# Antibody Variants Against an ArsR Family Transcriptional Regulator

The target is an ArsR family transcriptional regulator from Burkholderiales: MDKVFEALASTPRRKILAYLSETELSAGDIATRFDMTKPSLSKHLKILETAGLVKAEKRGQFVFYSLQRDSLANTLTSFVQQVCPVSTKLRKESKAIASKRS

The starting antibody Fv, numbered sequentially along each chain, is: VH: EVQLVESGGGLVKPGGSLRLSCAASGFTLGDSHMHWVRQTPEKRLEWVATISITGKKIYFPDSVKGRFTISRDNAKNSLYLQMNSLRAEDTAVYYCAREGFNPDNWEWSEMGVWGQGTTVTVSS VL: DIVMTQTPLSLSVTPGQPASISCKSSQRLVDSEGFPDLNWYLQKPGQSPQLLIYYESDRFSGVPDRFSGSGSGTDFTLKISRVEAEDVGVYYCMQHRVHPITFGGGTKVEIK

All structures and binding effects described here are computed predictions, not laboratory measurements.

## Heavy glutamate 110 to aspartate, light aspartate 31 to glutamine

With the starting Fv as the template, changing heavy glutamate 110 to aspartate and light aspartate 31 to glutamine sharply decreases predicted affinity. In the template, heavy Glu110 rests against target Pro39, and light Asp31 forms a salt bridge with target Lys43. One replacement shortens a side chain and the other removes a charge, but the candidate cannot be placed reliably on the target, so its contacts are unknown.

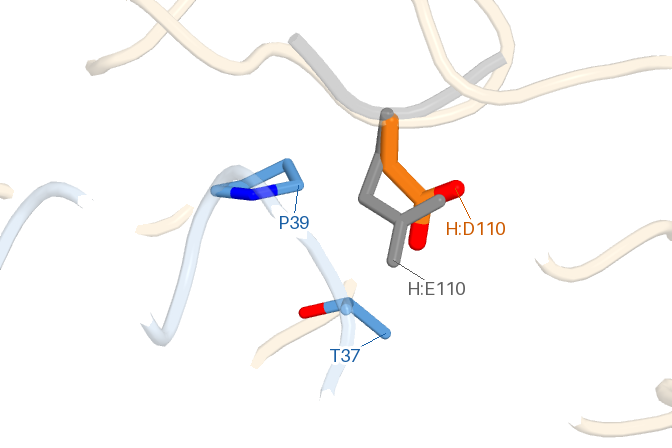
Heavy glutamate 110 to aspartate, overlaid on the template's pose, with the old side chain gray, the new one orange, and target Thr37 and Pro39 blue. Each close-up shows one of several predicted models, with close polar atoms joined by dashes; the description keeps to bonds found in a majority of the models.

## Light glutamate 33 to asparagine

Predicted affinity is essentially unchanged when light glutamate 33 becomes asparagine, and the template stays. Light Glu33 pairs with target Arg13 and touches target His44 and Ile47, while the shorter, neutral asparagine keeps only the Ile47 contact. The salt bridge apparently adds little net benefit.

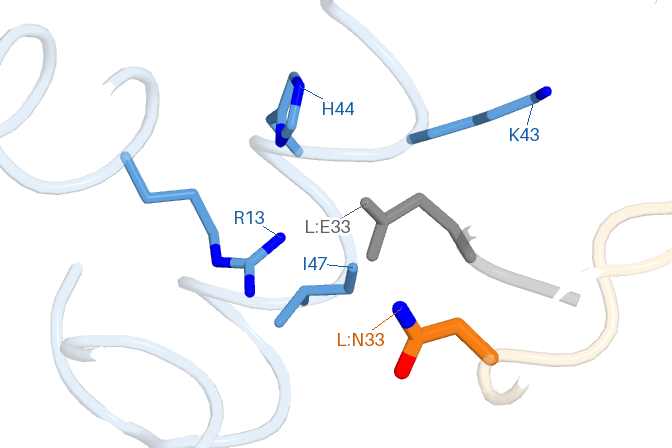
Light glutamate 33 to asparagine, with target Arg13, Lys43, His44 and Ile47.

## Heavy tryptophan 106 to glycine

Changing heavy tryptophan 106 to glycine increases predicted affinity, and this candidate becomes the template. The tryptophan lies against target Lys58 and Val63 and hydrogen bonds to the backbone of target Gly60. Glycine only grazes target Val63 and Tyr65, but heavy Pro103 gains a backbone hydrogen bond to target Lys58. Removing the bulky ring may let the heavy CDR3 loop settle more favorably beside the target's strands.

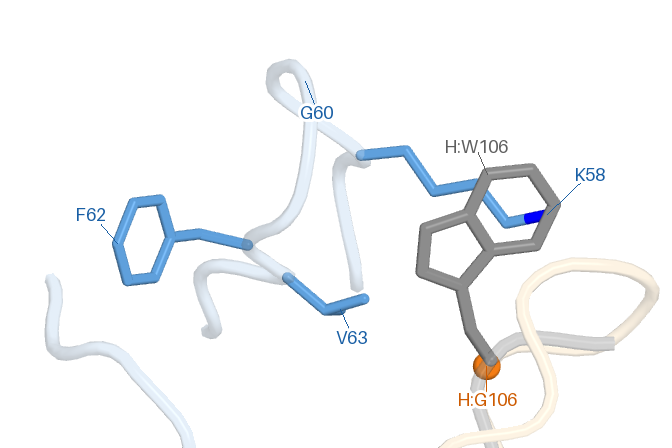
Heavy tryptophan 106 to glycine, with target Lys58, Gly60, Phe62 and Val63.

## Heavy glycine 106 to tyrosine, heavy tryptophan 108 to glutamate

This candidate changes heavy glycine 106 to tyrosine and heavy tryptophan 108 to glutamate, and predicted affinity decreases. The tyrosine reaches target Ala56, Lys58 and Val63. The glutamate keeps the tryptophan's contacts with target Lys38 and Pro39 and adds a backbone hydrogen bond to target Ser42. However, heavy Glu99 loses its salt bridge to target Lys38, and heavy Pro103 its bond to target Lys58. These losses may outweigh the added contact.

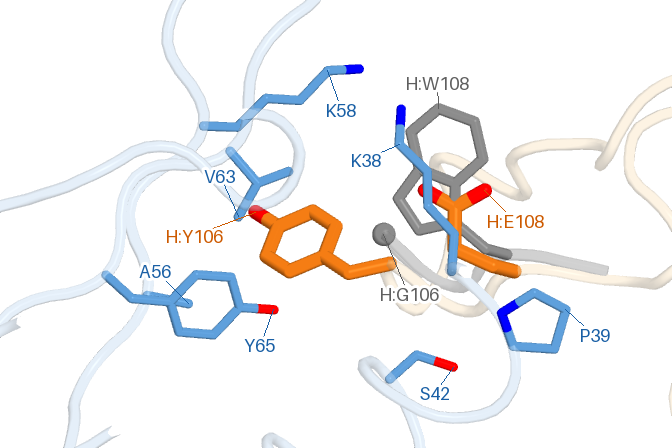
Heavy glycine 106 to tyrosine and tryptophan 108 to glutamate, with target Lys38, Pro39, Ser42, Lys58 and Val63.

## Heavy serine 109 to alanine, heavy glutamate 110 to serine

Predicted affinity decreases on changing heavy serine 109 to alanine and heavy glutamate 110 to serine. Either residue at heavy position 109 only brushes target Pro39, whereas serine at 110 gives up most of the glutamate's contact with that proline. This points toward position 110, although the paired replacements cannot settle the matter.

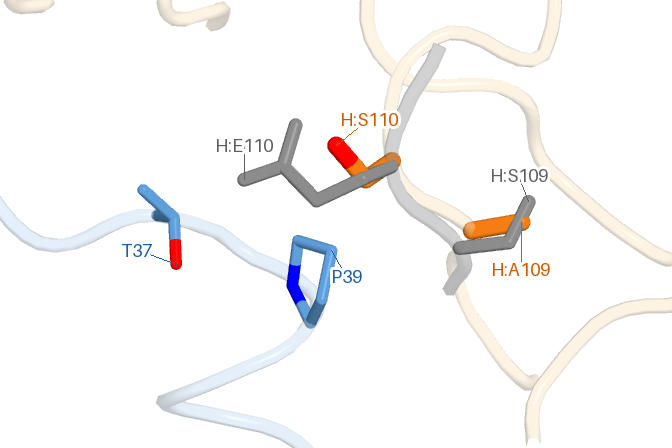
Heavy serine 109 to alanine and glutamate 110 to serine, with target Thr37 and Pro39.

## Heavy glutamate 99 to aspartate, light phenylalanine 35 to serine

Together, heavy glutamate 99 to aspartate and light phenylalanine 35 to serine decrease predicted affinity. Aspartate keeps the hydrogen bond to the backbone of target Lys38 but loses the salt bridge, plausibly because it is one carbon shorter. Serine trades the ring's contacts with target Lys43 and Lys46 for a backbone hydrogen bond to Lys43. Light Asp31 also loses its salt bridge to target Lys43, and either replacement could underlie the decrease.

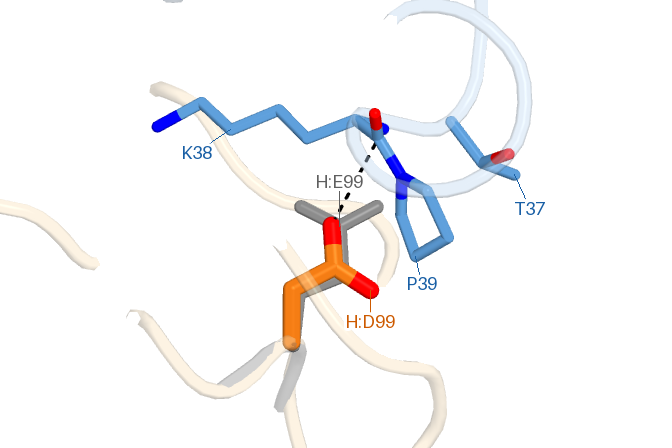
Heavy glutamate 99 to aspartate, with target Thr37, Lys38 and Pro39.

## Light phenylalanine 35 to tyrosine

Changing light phenylalanine 35 to tyrosine decreases predicted affinity. Phenylalanine lies against target Lys43 and Lys46, whose long hydrocarbon stems suit a nonpolar ring. Tyrosine retains only the Lys43 contact, and heavy Asp31 also loses its packing against target Lys38. The added hydroxyl may keep the ring from seating in the same way.

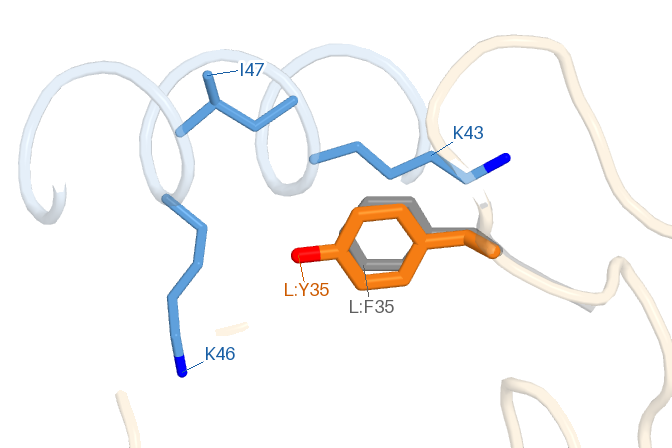
Light phenylalanine 35 to tyrosine, with target Lys43, Lys46 and Ile47.

## Light phenylalanine 35 to isoleucine

When light phenylalanine 35 becomes isoleucine, predicted affinity decreases. Isoleucine likewise touches target Lys43 but not Lys46, and heavy Asp31 loses both packing and a salt bridge with target Lys38. Hydrophobicity alone seems insufficient, since a branched side chain lacks the reach and flat face of the ring.

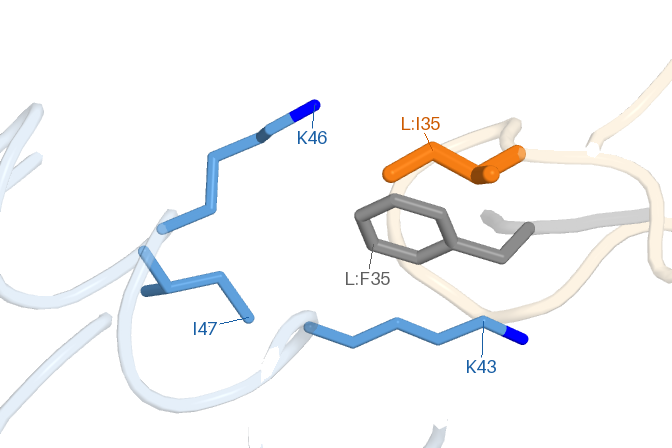
Light phenylalanine 35 to isoleucine, with target Lys43, Lys46 and Ile47.

## Heavy proline 103 to isoleucine

The replacement of heavy proline 103 by isoleucine brings a large decrease in predicted affinity. The proline makes a backbone hydrogen bond to target Lys58, while the candidate yields no dependable binding geometry. Because proline restricts backbone rotation, it may hold the loop in a shape that fits the target.

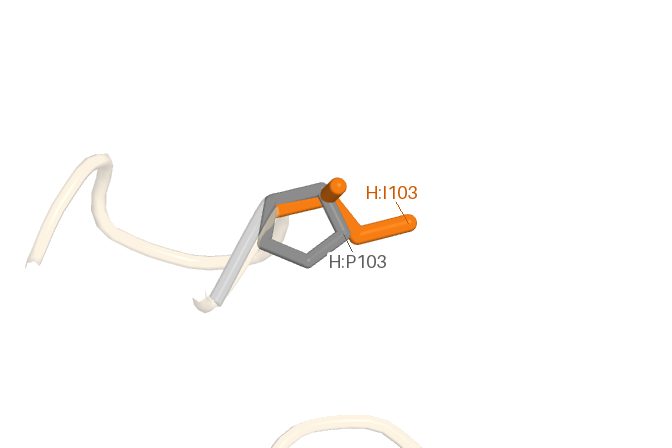
Heavy proline 103 to isoleucine, overlaid on the template's pose, with no target residue near enough to draw.

## Heavy serine 32 to tyrosine, heavy serine 109 to alanine

This candidate changes heavy serine 32 to tyrosine and heavy serine 109 to alanine, and predicted affinity increases. Both replacements enter the template. Heavy Ser32 scarcely reaches target Lys38, but tyrosine lies against it, while heavy position 109 remains marginal to target Pro39. Heavy Trp108 gains a backbone hydrogen bond to target Ser42, and heavy Asp31 gives up its packing and salt bridge with target Lys38. A ring against the lysine is a plausible source of the gain, though neither replacement is tested alone.

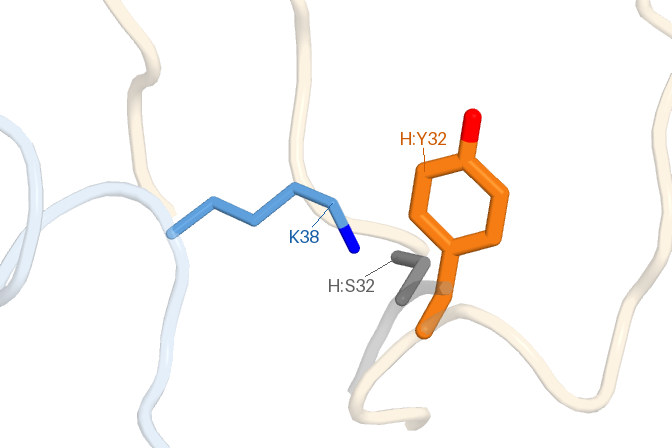
Heavy serine 32 to tyrosine, with target Lys38.

## Heavy serine 52 to asparagine, heavy glutamate 110 to methionine

Changing heavy serine 52 to asparagine and heavy glutamate 110 to methionine greatly decreases predicted affinity. Asparagine preserves the serine's hydrogen bond to target Asp35 and adds packing there, while methionine loses most of the glutamate's contact with target Pro39. These modest differences do not explain so large an effect.

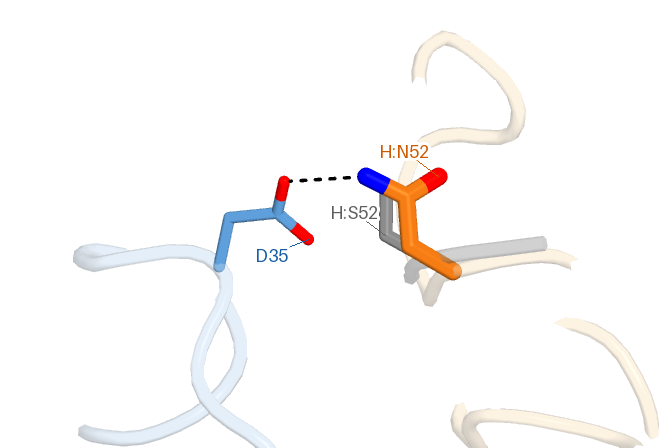
Heavy serine 52 to asparagine, with target Asp35.

## Heavy glutamate 110 to glycine

On its own, heavy glutamate 110 to glycine decreases predicted affinity. Without a side chain, this position makes only faint contact with target Pro39. Serine and methionine weaken the same contact, which suggests that glutamate fits here in a way that length alone does not reproduce.

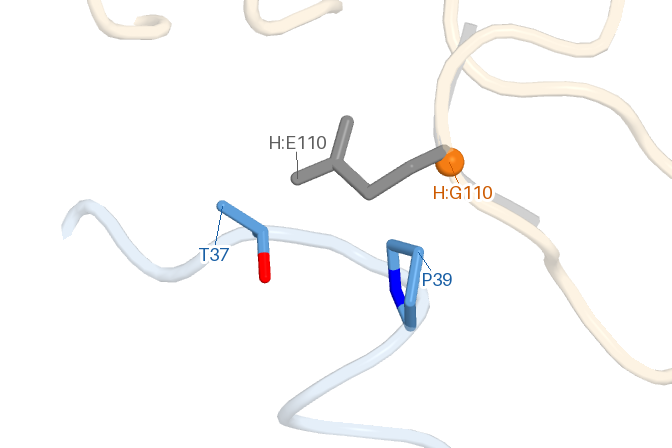
Heavy glutamate 110 to glycine, with target Thr37 and Pro39.

## Heavy glutamate 99 to glycine

When heavy glutamate 99 becomes glycine, predicted affinity decreases steeply. The glutamate lies against target Lys38 and Pro39, hydrogen bonds to the lysine's backbone and pairs with its charge. The candidate has no trustworthy placement, consistent with the loss of an anchoring side chain.

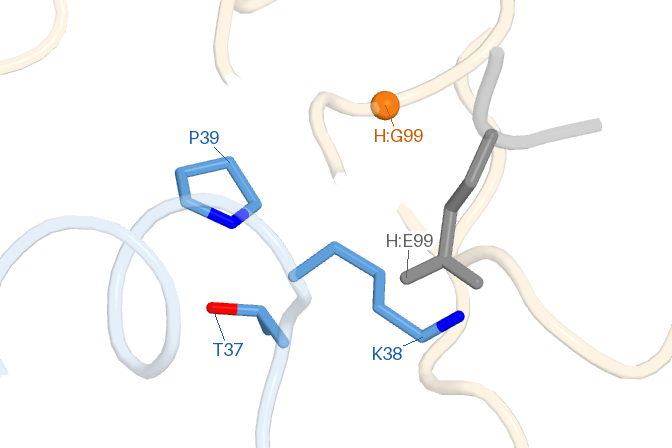
Heavy glutamate 99 to glycine, with target Thr37, Lys38 and Pro39.

## Heavy aspartate 104 to tyrosine, light phenylalanine 35 to valine

Combining heavy aspartate 104 to tyrosine with light phenylalanine 35 to valine sharply decreases predicted affinity. In the current template, heavy Asp104 just skims target Lys58, while light Phe35 contacts target Lys43, Lys46 and Ile47. The candidate's complex is too uncertain to read. Valine probably covers less of that helix, but the tyrosine could also disturb the heavy CDR3 loop.

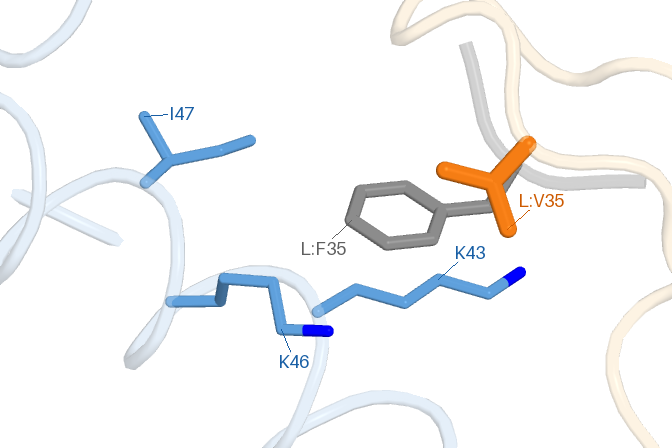
Light phenylalanine 35 to valine, overlaid on the template's pose, with target Lys43, Lys46 and Ile47.

## Heavy alanine 109 to phenylalanine, light tyrosine 55 to phenylalanine

Changing heavy alanine 109 and light tyrosine 55 both to phenylalanine leaves predicted affinity about level, and neither replacement is kept. Even a large ring at heavy position 109 hardly meets target Pro39. Light Phe55 loses the tyrosine's hydrogen bond to that proline's backbone but still rests on target Pro39 and Lys43, and light Asp31 gains packing against that lysine. The hydroxyl appears dispensable in this combination.

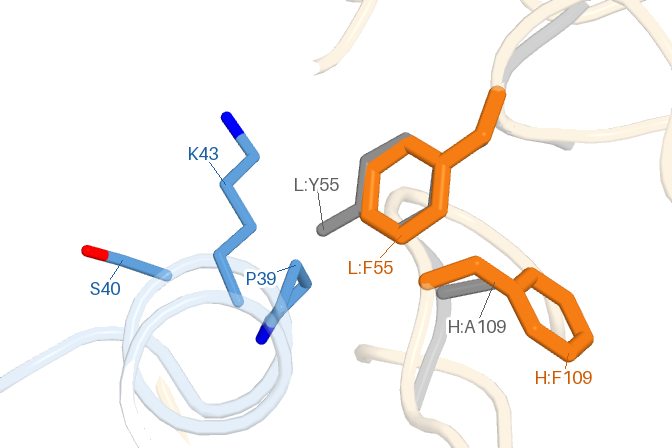
Heavy alanine 109 and light tyrosine 55 to phenylalanine, with target Pro39, Ser40 and Lys43.

## Heavy glutamate 99 to phenylalanine

With heavy glutamate 99 changed to phenylalanine, predicted affinity decreases greatly. The ring can supply neither the glutamate's salt bridge nor its hydrogen bond to target Lys38, and no reliable complex emerges. Alongside the aspartate and glycine candidates, this suggests that the position needs both charge and reach.

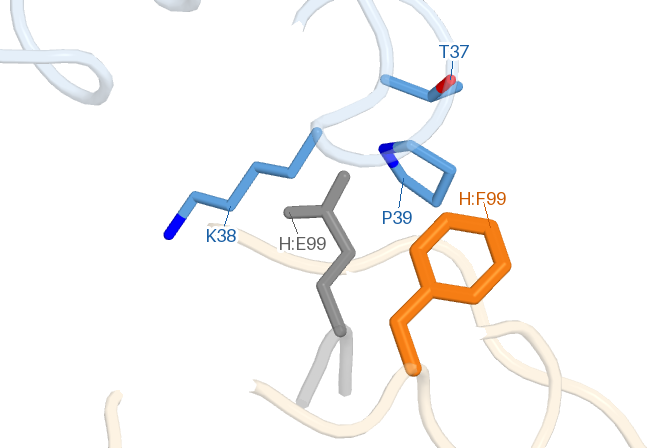
Heavy glutamate 99 to phenylalanine, with target Thr37, Lys38 and Pro39.

## Heavy isoleucine 53 to lysine

Changing heavy isoleucine 53 to lysine produces a large decrease in predicted affinity. Isoleucine sits against target Ala31 and Thr32 and makes a backbone hydrogen bond to target Asp35. Lysine touches and hydrogen bonds to target Thr32, but loses the other contacts and brings a positive charge near target Lys38. Repulsion and lost nonpolar contact probably both contribute.

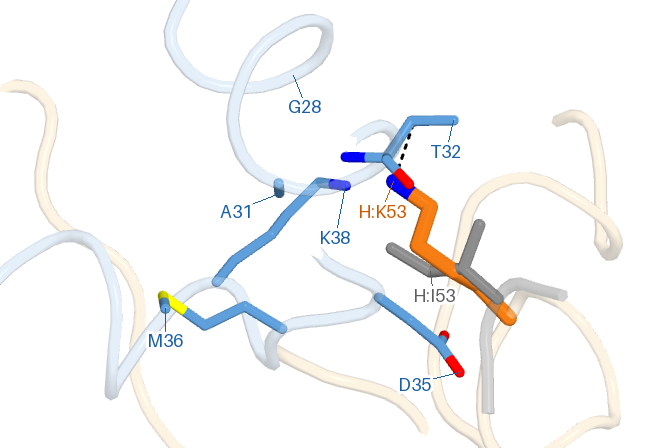
Heavy isoleucine 53 to lysine, with target Ala31, Thr32, Asp35 and Lys38.

## Light aspartate 37 to tyrosine, light aspartate 58 to asparagine

Together, light aspartate 37 to tyrosine and light aspartate 58 to asparagine increase predicted affinity, and both join the template. Tyrosine exchanges the aspartate's salt bridge with target Lys43 for a hydrogen bond. Light Glu33 now pairs with that lysine, while light Tyr55 loses its packing against it. The lysine thus gains a different, perhaps better arranged, set of partners. Light position 58 has no consistent target contact before or after, but an indirect contribution cannot be excluded.

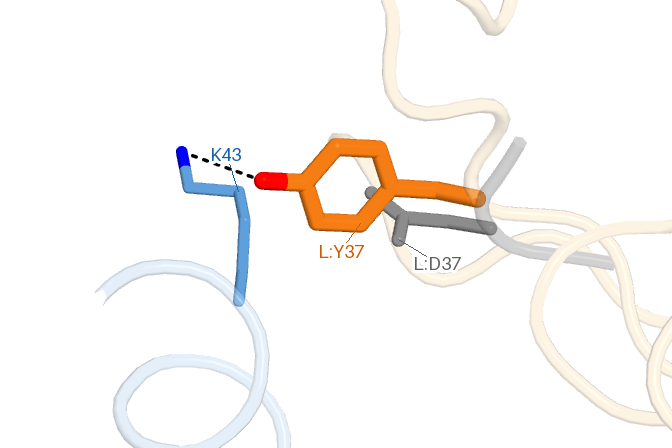
Light aspartate 37 to tyrosine, with target Lys43.

## The resulting design

The best candidate carries heavy serine 32 to tyrosine, tryptophan 106 to glycine and serine 109 to alanine, with light aspartate 37 to tyrosine and aspartate 58 to asparagine. Its predicted affinity is far higher than that of the starting Fv, and its interface is modelled with confidence.

Its sequence is: VH: EVQLVESGGGLVKPGGSLRLSCAASGFTLGDYHMHWVRQTPEKRLEWVATISITGKKIYFPDSVKGRFTISRDNAKNSLYLQMNSLRAEDTAVYYCAREGFNPDNGEWAEMGVWGQGTTVTVSS VL: DIVMTQTPLSLSVTPGQPASISCKSSQRLVDSEGFPYLNWYLQKPGQSPQLLIYYESNRFSGVPDRFSGSGSGTDFTLKISRVEAEDVGVYYCMQHRVHPITFGGGTKVEIK

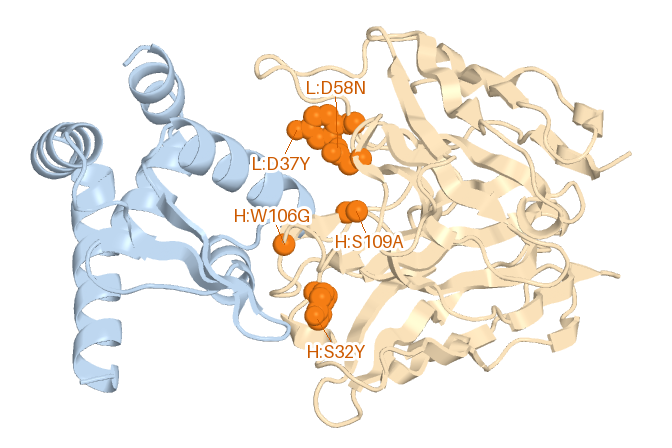
The whole final complex, with the target pale blue, the binder pale orange, and side chains that differ from the start as orange spheres.

## What the target wants from a binder

Around target Lys38 and Pro39, the predictions favor long acidic side chains accompanied by aromatic rings. Heavy Glu99 is the clearest requirement, with support from heavy Glu110. Heavy Tyr32 and Trp108 supply the rings, although their evidence comes from paired replacements. Nearby, target Ala31 and Thr32 suit the nonpolar heavy Ile53, and target Asp35 takes hydrogen bonds from heavy Ser52, Thr54 and Lys57.

Along the target helix bearing Lys43, Lys46 and Ile47, the predictions favor phenylalanine at light position 35, with acidic or hydrogen-bonding partners for the lysines: light Asp31, Glu33 and Tyr37, and heavy Glu107. Beside the target's strands, they favor proline at heavy position 103 and glycine at 106.

The changes to avoid are shortening or neutralizing heavy Glu99 or Glu110, replacing light Phe35 or heavy Pro103, placing a positive charge at heavy position 53, and putting a bulky ring at heavy position 106.